Designing a minibinder against an ETX/MTX2 toxin

The target is an ETX/MTX2-family toxin from Paenibacillaceae, possibly a single domain of it.

Target sequence: MSFILLLVLVPSVSADSVKPFKILTPEQLISYYESTASLSTNSFQDSKSFINKYKSLPREKQEKIVKYLNDPNFLKTLFTATTSSLNNTEEQSFFNGDLIISTQTIETTSEPSINSYGVSTLAIGDTEIFSKGIEATATLLGIDWYKLRLSFEVEIKVVAKDTSKISRILRHSADVIQNWVPMAQINKNPDTPHITSDGYYAYFTCNWEFKEATTGIVIGTKHQWISVSKAKEADGGMYNL

Starting binder, a helical protein of 74 residues: QSMTEEELAAEFKEQFDAGTEETGSLNLALYQLERNFFDNLDDDDDDDDDGDDLYRAGKKLLAYYEKLVQQNEQ

Here is the predicted structure of the unmutated complex.
């Protein structure tokens, strides 16, 4: 349990009321997220949306989530579970389908290209820019708990008549889109992306360290990767190291 | 210069088996396969259509080894 504020505020000594680090009820879990939302960390995270989704669950599922979060075997699985796929979308399920780990490629709007003007012939040197990403998501009882994204923006250049190659990677990012797992810290260790020497593929990876927040002990490391082709097709996956 | 799909599969198997022996880990062997594949996608013959076939074959092989490792993982 990482109630970071509570750890900072733990009183010393004998009159000290050692606060339970354990969340036992849905109300305590909601209160925990409401209090940590007030500390406002940078992220793609939307704590109000997450809290509302949790509140909308049947009480039975709310209580089941609290039970899972207090189960060391569940937490170990949550931290070490992967998808096995290089396909664009794949799932692996645990605990009778209650926990799902999935991988999905994502697309963003491409910049306009010469083709958008209705011209069928491209000139040598013409470029097109597109963005692709891949997300790995842990979903517990229908609510997304962590989501890890790799993305990059890639330029394709016409190098000969009817021949294009990936010419550069304009930007790239490895992001923790959200992490609602209590007492868990997810740290990124991305590599520099590169273009294969033939210009057919761009490739980018990140090693995600899952740490127990109070001790800093690394629980596991997940390798996530994405490749995109000059045909704008993305593949990738995530597996444990 | 260009490898056939069968030669690529044999190369992947050799690398995976060597990586497994070296590291003692199927997961690290898979990681090495992936890195080696993308680091060594270096076809100097730009006019060669076999490059696309090699890339498709390599991606299928990576998917195969990923599933193999996942099935043995726990």
């Amino acid at each position: 349990m990482s109630f970071i504020l509570l750890l900072v505020l733990v009183p010393s000594v004998s009159a000290d009321s050692v606060k339970p680090f354990k969340i036992l009820t849905p109300e305590q879990l909601i209160s925990y997220y409401e209090s940590t939302a007030s500390l406002s960390t940078n992220s793609f995270q939307d704590s109000k949306s997450f809290i509302n989704k949790y509140k909308s669950l049947p009480r039975e599922k709310q209580e089941k989530i609290v039970k899972y979060l207090n189960d060391p075997n569940f937490l170990k699985t949550l931290f070490t579970a992967t998808t096995s796929s290089l396909n664009n979308t794949e799932e692996q399920s645990f605990f009778n389908g209650d926990l799902i780990i999935s991988t999905q490629t994502i697309e963003t709007t491409s910049e306009p290209s010469i083709n958008s003007y209705g011209v069928s012939t491209l000139a040598i040197g013409d470029t097109e820019i597109f963005s692709k990403g891949i997300e790995a998501t842990a979903t517990l009882l229908g609510i997304d708990w962590y989501k890890l994204r790799l993305s990059f923006e890639v330029e394709i250049k016409v190098v000969a008549k009817d021949t294009s190659k990936i010419s550069r990677i304009l930007r790239h990012s490895a992001d923790v889109i959200q992490n609602w797992v209590p007492m868990a810290q997810i740290n990124k260790n991305p590599d520099t992306p590169h273009i294969t020497s033939d210009g057919y593929y761009a490739y980018f990876t990140c090693n995600w360290e899952f740490k127990e927040a109070t001790t800093g002990i690394v629980i596991g490391t997940k390798h996530q990767w994405i490749s995109v082709s000059k045909a704008k097709e993305a593949d990738g996956g995530m597996y444990n190291l | 210069q260009s490898m056939t799909e069968e030669e690529l599969a044999a190369e992947f198997k050799e690398q995976f088996d060597a990586g497994t022996e070296e590291t003692g880990s199927l997961n690290l062997a898979l990681y090495q396969l992936e890195r080696n594949f993308f680091d060594n996608l270096d076809d100097d013959d730009d006019d060669d259509d076999d490059g696309d076939d090699l890339y498709r074959a390599g991606k299928k092989l990576l998917a195969y080894y990923e599933k193999l490792v996942q099935q043995n993982e726990q």

The site spans target strands bearing Tyr201, Tyr203, His223, Trp225 and Tyr239, and loops that include Ser85, Asp198 and Lys230. All structures and binding outcomes here are computed, not measured. Each variant mutates the template, meaning the best binder so far, and is compared with it.

Variant 1. Is Glu34→Phe tolerated without loss of predicted affinity? Glu34, in binder helix 2, hydrogen-bonds to target Tyr203, His223, Trp225 and Tyr239. Result: No, predicted affinity falls sharply, and no reliable complex emerges. Phenylalanine might seem to suit aromatic neighbours, but it cannot replace those hydrogen bonds, which probably explains the loss.

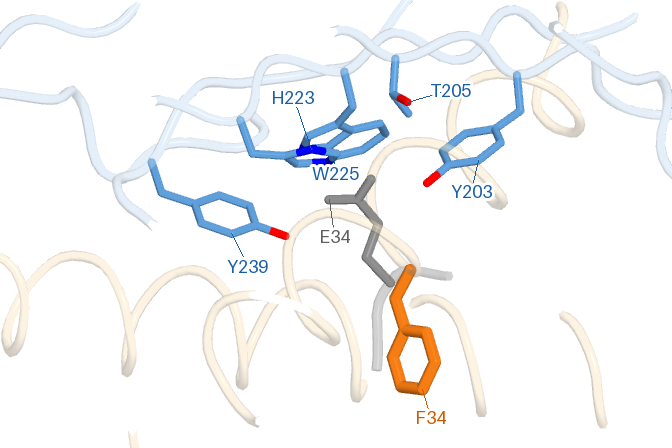
Glu34→Phe overlaid on the template's pose near target Tyr203, His223, Trp225 and Tyr239, with the old side chain gray, the new orange and target residues blue. In every panel, a dashed line is a polar contact in that particular model; the text goes by what most predictions agree on, which may be fewer bonds.

Variant 2. Is Arg56→Leu + Leu62→Phe + Glu66→Gln + Gln70→Met worth making? In binder helix 3, Arg56 and Leu62 lack steady contacts, Glu66 rests on target Tyr239, and Gln70 hydrogen-bonds to target Thr82 and Gln92. Result: Not for binding; little change is expected, so the template stays. Phe62 reaches target Trp225 and Tyr239, and Met70 meets target Thr83. This added packing may offset lost hydrogen bonds, including binder Glu34's to Trp225.

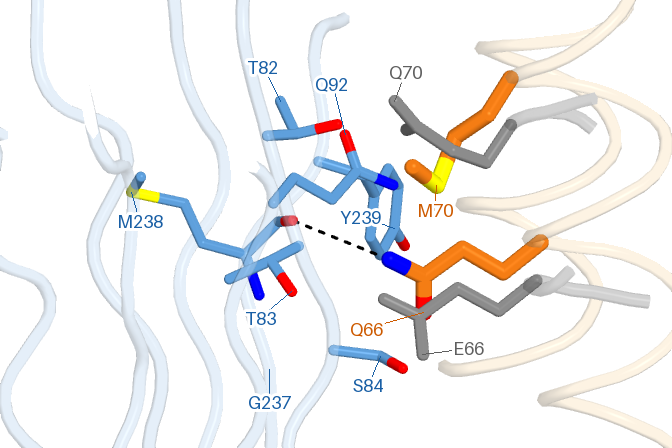
Glu66→Gln + Gln70→Met near target Thr82, Thr83, Gln92 and Tyr239.

Variant 3. Will Phe38→Trp + Asp46→Glu + Tyr55→Ile strengthen modelled binding? Phe38, in helix 2, packs against target Tyr203, Trp225 and Ser227. Loop residue Asp46 grazes the target, and Tyr55, in helix 3, contacts target Tyr201. Result: No, modelled binding is about as strong, and the template stays. Trp38 keeps the old contacts and, like Ile55, touches target Tyr201, suggesting room for a larger ring.

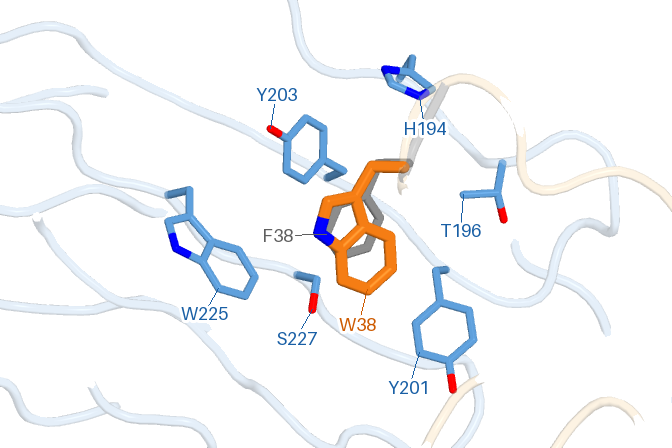
Phe38→Trp near target Tyr201, Tyr203, Trp225 and Ser227.

Variant 4. Does Glu34→Lys + Arg35→Glu + Leu41→Pro help or hurt? Beside Glu34's hydrogen-bond network, Arg35 forms a salt bridge with target Asp191, while loop residue Leu41 lies against target Thr196 and Tyr201. Result: It hurts predicted binding badly, leaving no dependable pose. Either charge reversal could disrupt polar pairing, and proline could distort the loop.

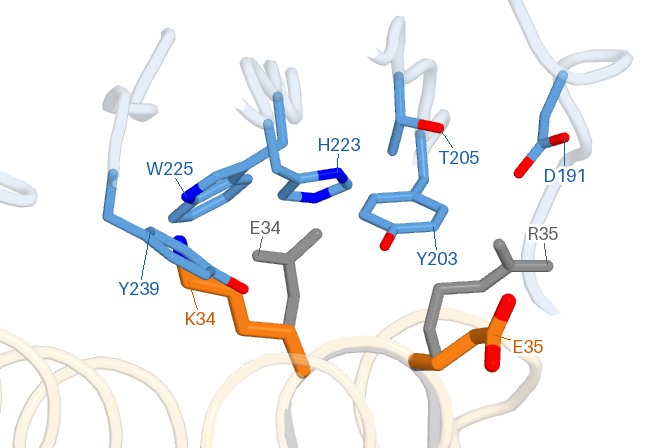
Glu34→Lys + Arg35→Glu overlaid on the template's pose near target Asp191, Tyr203 and His223.

Variant 5. Does Ala63→Lys bring stronger predicted binding? Ala63, in helix 3, touches target Leu86. Result: Yes, stronger binding is predicted, and this becomes the template. Lys63 forms a salt bridge with target Asp235, hydrogen-bonds to the backbone of target Ser85 and Gly236, and packs against Leu86 and Trp225. Its length and charge apparently engage partners that alanine cannot reach.

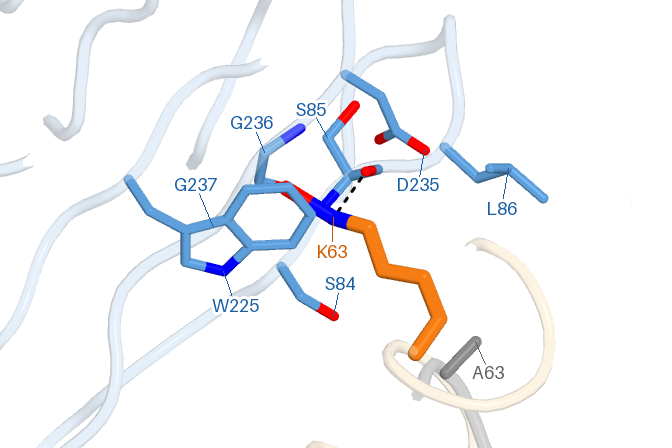
Ala63→Lys near target Ser85, Leu86, Asp235 and Gly236.

Variant 6. With Glu34→Asp + Phe38→Asn + Asp39→Thr + Asp50→Glu, would predicted binding suffer? Glu34 and Phe38 meet the target's aromatic strands, Asp39 hydrogen-bonds to target His194, and Asp50 has no steady partner. Result: Yes, predicted binding suffers greatly, with no convincing complex. Aspartate keeps the charge but may be too short, and Asn38 gives up the ring; their effects cannot be separated.

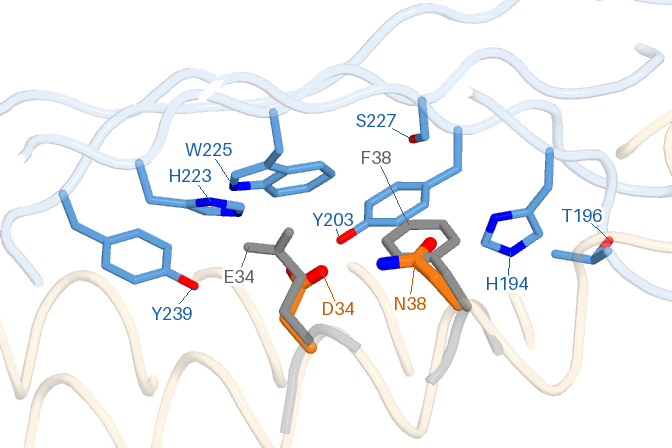
Glu34→Asp + Phe38→Asn overlaid on the template's pose near target Tyr203, His223 and Trp225.

Variant 7. Is Leu30→Trp + Glu34→His + Lys59→Leu tolerated in the prediction? Leu30, in helix 2, contacts target Tyr239, Glu34 holds its network, and Lys59, in helix 3, pairs with target Asp235. Result: No, much predicted affinity is lost, and the placement is uncertain. Histidine probably cannot mimic the carboxylate, though crowding by Trp30 or losing Lys59's charge could contribute.

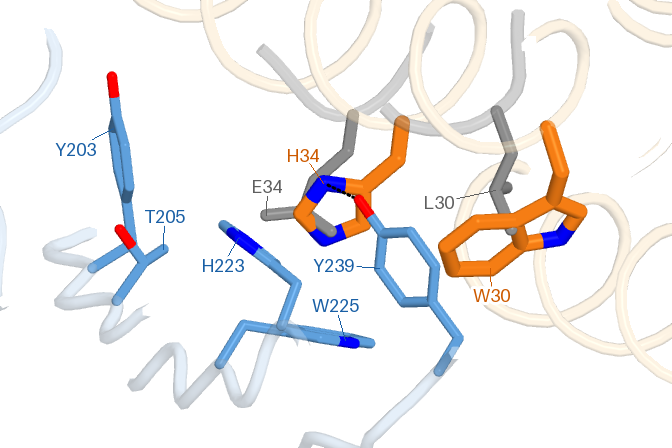
Leu30→Trp + Glu34→His near target Tyr203, His223 and Tyr239.

Variant 8. Is Asp48→Glu + Gly51→Arg + Lys59→Ile + Gln70→Glu worth making? Along helix 3, Asp48 brushes target Thr163, Gly51 has no steady contact, Lys59 meets target Tyr201 and Asp235, and Gln70 bonds to target Thr82 and Gln92. Result: Probably, yes. A binding gain is predicted, and this becomes the template. Glu48 and Arg51 form salt bridges with target Lys230 and Asp198 respectively, and both pack against target Tyr200. Ile59 contacts target Trp225, while Glu70 keeps the old hydrogen bonds. The wider footprint may explain the gain, but no mutation is isolated.

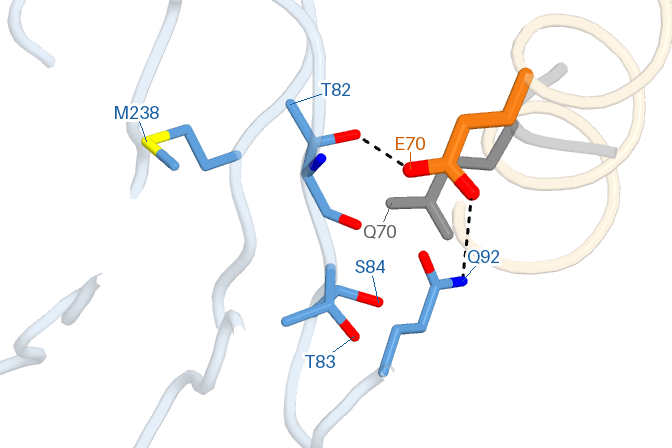
Gln70→Glu near target Thr82 and Gln92.

Variant 9. Will Thr23→Leu + Asp42→Gly + Arg51→Met strengthen modelled binding? Thr23, in helix 1, lacks steady contacts, loop residue Asp42 skims target Ser197 and Asp198, and Arg51 pairs with that Asp198. Result: Yes, modelled binding is stronger, and this becomes the template. Gly42 makes a backbone-to-backbone hydrogen bond with target Asp198. Met51 gives up the salt bridge but packs against target Tyr200 and forms a backbone hydrogen bond with Tyr201. Leu23 has no steady partner. Removing an acid near Asp198 and freeing the loop may help.

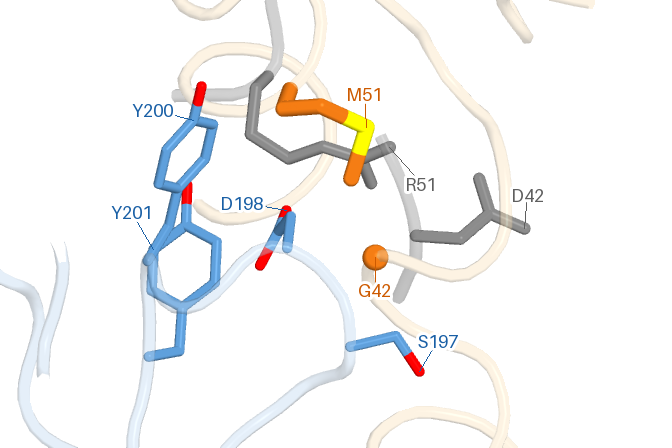
Asp42→Gly + Arg51→Met near target Ser197, Asp198, Tyr200 and Tyr201.

Variant 10. Does Phe38→Val + Leu41→Ala + Asp43→Lys help or hurt? Phe38 covers target Tyr203, Trp225 and Ser227, Leu41 contacts target Thr196 and Tyr201, and Asp43 hydrogen-bonds to target Ser197. Result: It hurts predicted binding, so the template stays. Val38 loses Trp225 and Ser227, Ala41 loses Tyr201, and Lys43 only grazes Ser197. Smaller side chains at 38 and 41 probably leave this surface underpacked.

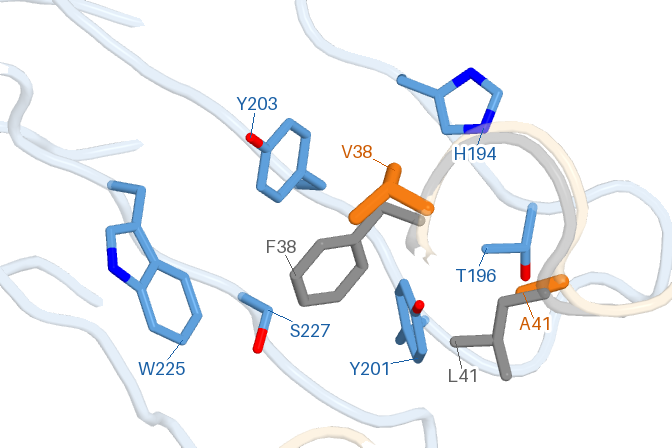
Phe38→Val + Leu41→Ala near target Thr196, Tyr201, Tyr203 and Trp225.

Variant 11. Does Glu70→Asn bring stronger predicted binding? Glu70 hydrogen-bonds to target Gln92. Result: No, predicted binding roughly matches the template, which stays. Asn70 bonds instead to target Thr82 and the backbone of Met238, so this position seems to have alternative partners and no need for charge.

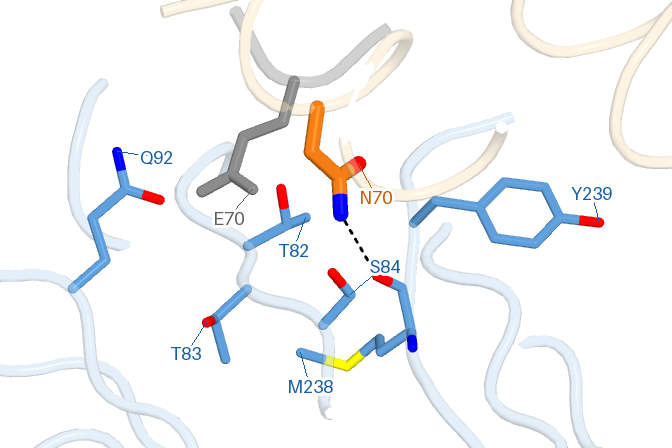
Glu70→Asn near target Thr82, Gln92 and Met238.

Variant 12. With Asn27→Gln + Glu34→Arg + Arg56→Lys, would predicted binding suffer? Asn27, in helix 2, bonds to target Asn240's backbone, Glu34 holds its network, and Arg56 pairs with target Glu233. Result: Yes, predicted binding suffers severely, and no trustworthy pose remains. Arginine at 34 is the likeliest cause, since the other mutations are conservative.

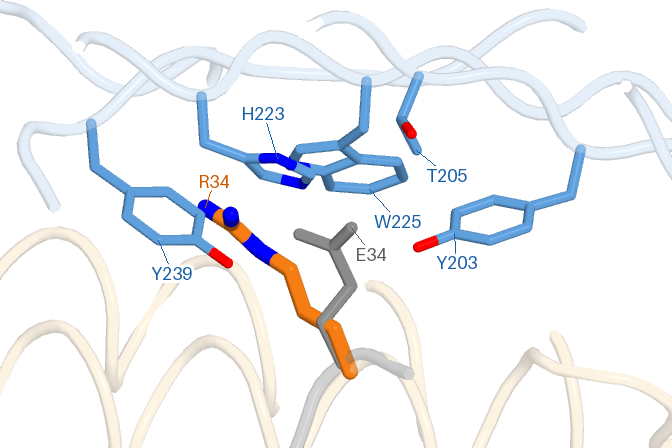
Glu34→Arg overlaid on the template's pose near target Tyr203, His223, Trp225 and Tyr239.

Variant 13. Is Tyr55→Phe + Lys63→Asn + Glu70→Asp tolerated in the prediction? Tyr55 hydrogen-bonds to target Ser227, Lys63 pairs with target Asp235, and Glu70 bonds to target Gln92. Result: No, predicted affinity drops steeply. The binder shifts, Phe55 moves onto target Trp225, and Asn63 and Asp70 make only glancing contact. Losing these polar links together probably loosens helix 3.

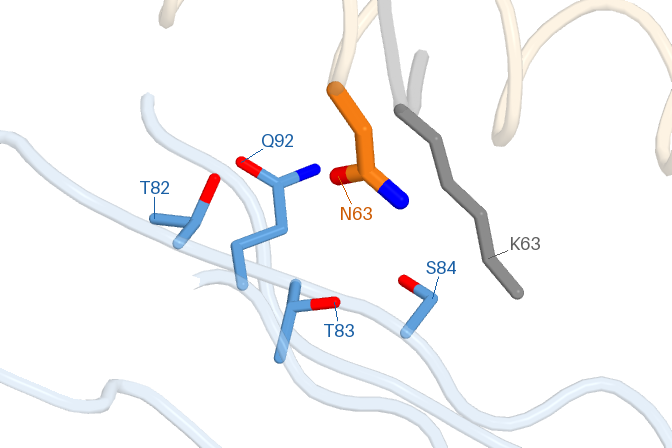
Lys63→Asn near target Thr82, Thr83, Ser84 and Gln92, with the old binder overlaid on the new pose.

Variant 14. Is Leu41→Asp + Ile59→Gly + Glu66→Lys worth making? Leu41 contacts target Thr196 and Tyr201, Ile59 contacts target Trp225 and Asp235, and Glu66 hydrogen-bonds to that Trp225. Result: Probably not; binding is predicted to fall heavily, with no credible complex. Lost nonpolar packing, a helix weakened by glycine and the charge reversal could each contribute.

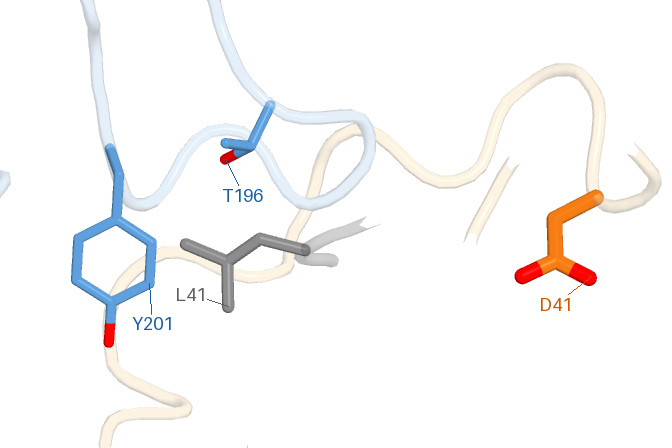
Leu41→Asp overlaid on the template's pose near target Thr196 and Tyr201.

Variant 15. Will Asp39→Glu + Leu41→Lys + Lys67→Arg + Glu70→Met strengthen modelled binding? Asp39 and Lys67 brush target His194 and Ser84 respectively, Leu41 contacts target Thr196 and Tyr201, and Glu70 bonds to target Gln92. Result: No, modelled binding is much weaker. Lys41 and Arg67 gain salt bridges with target Asp198 and Glu90, but the binder shifts, Met70 has no steady contact, and binder Glu48 loses its packing on target Tyr200 and Lys230. The new pairs apparently cannot compensate.

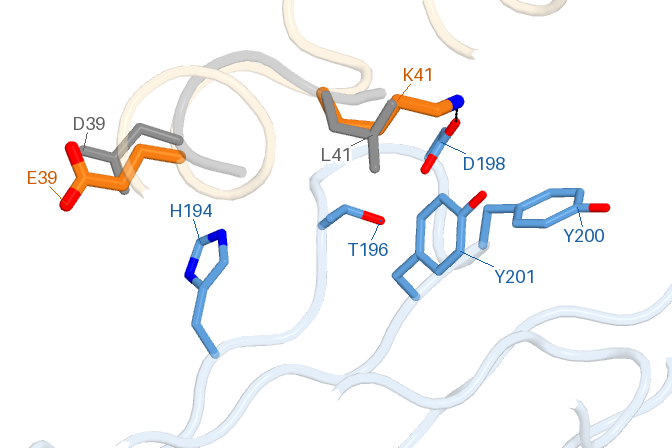
Asp39→Glu + Leu41→Lys near target His194, Thr196, Asp198 and Tyr201.

Variant 16. Does Glu34→Ile help or hurt? Glu34 still bonds to target Tyr203, His223, Trp225 and Tyr239. Result: It hurts predicted binding greatly, and the binder finds no reliable placement. Like phenylalanine, isoleucine presumably leaves these polar groups without a partner.

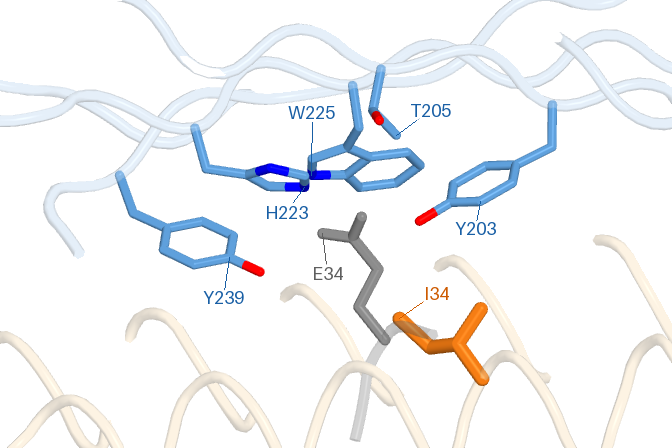
Glu34→Ile overlaid on the template's pose near target Tyr203, His223, Trp225 and Tyr239.

Variant 17. Does Phe38→Val + Glu48→Leu + Ile59→Leu bring stronger predicted binding? Phe38 and Ile59 both contact target Trp225, and Glu48 pairs with target Lys230. Result: No, predicted binding weakens drastically, without a dependable pose. Losing both the ring and the salt bridge is a plausible cause, though Leu59 may share the blame.

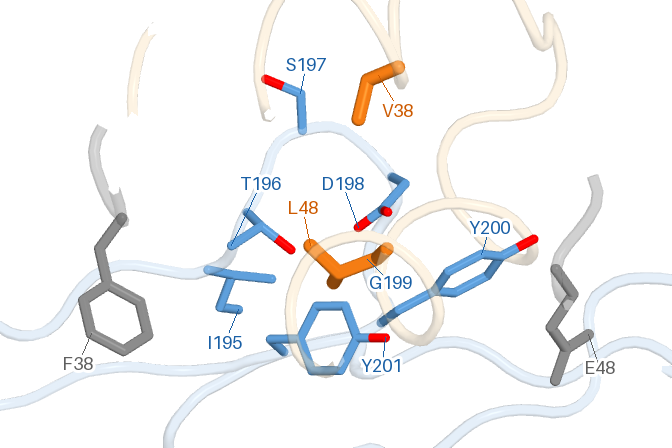
Phe38→Val + Glu48→Leu overlaid on the template's pose near target Thr196, Tyr200 and Tyr201.

The best design is variant 9, predicted with a confident interface and far better binding than the start. It carries Thr23→Leu + Asp42→Gly + Asp48→Glu + Gly51→Met + Lys59→Ile + Ala63→Lys + Gln70→Glu.

Final sequence: QSMTEEELAAEFKEQFDAGTEELGSLNLALYQLERNFFDNLGDDDDDEDDMDDLYRAGIKLLKYYEKLVEQNEQ

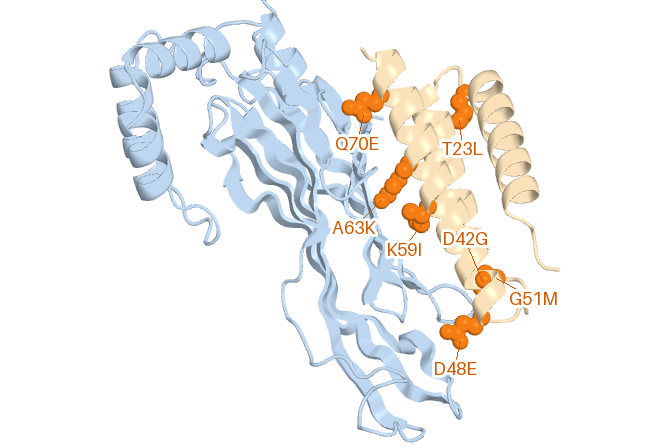
The final complex, with the target pale blue, the binder pale orange and side chains that differ from the start as orange spheres.

Above all, the predictions favor glutamate at binder position 34, hydrogen-bonding to target Tyr203, His223, Trp225 and Tyr239. Around it they favor a large aromatic at 38 and nonpolar packing from Leu41, Met51 and Ile59. Lys63, reaching target Asp235, is the only improvement shown in isolation. Glu48 facing target Lys230 and Gly42 beside target Asp198 are supported only within groups of mutations, while position 70 accepts either glutamate or asparagine. The predictions argue against replacing Glu34, shrinking the side chains at 38 and 41, or stripping several polar links from helix 3 at once.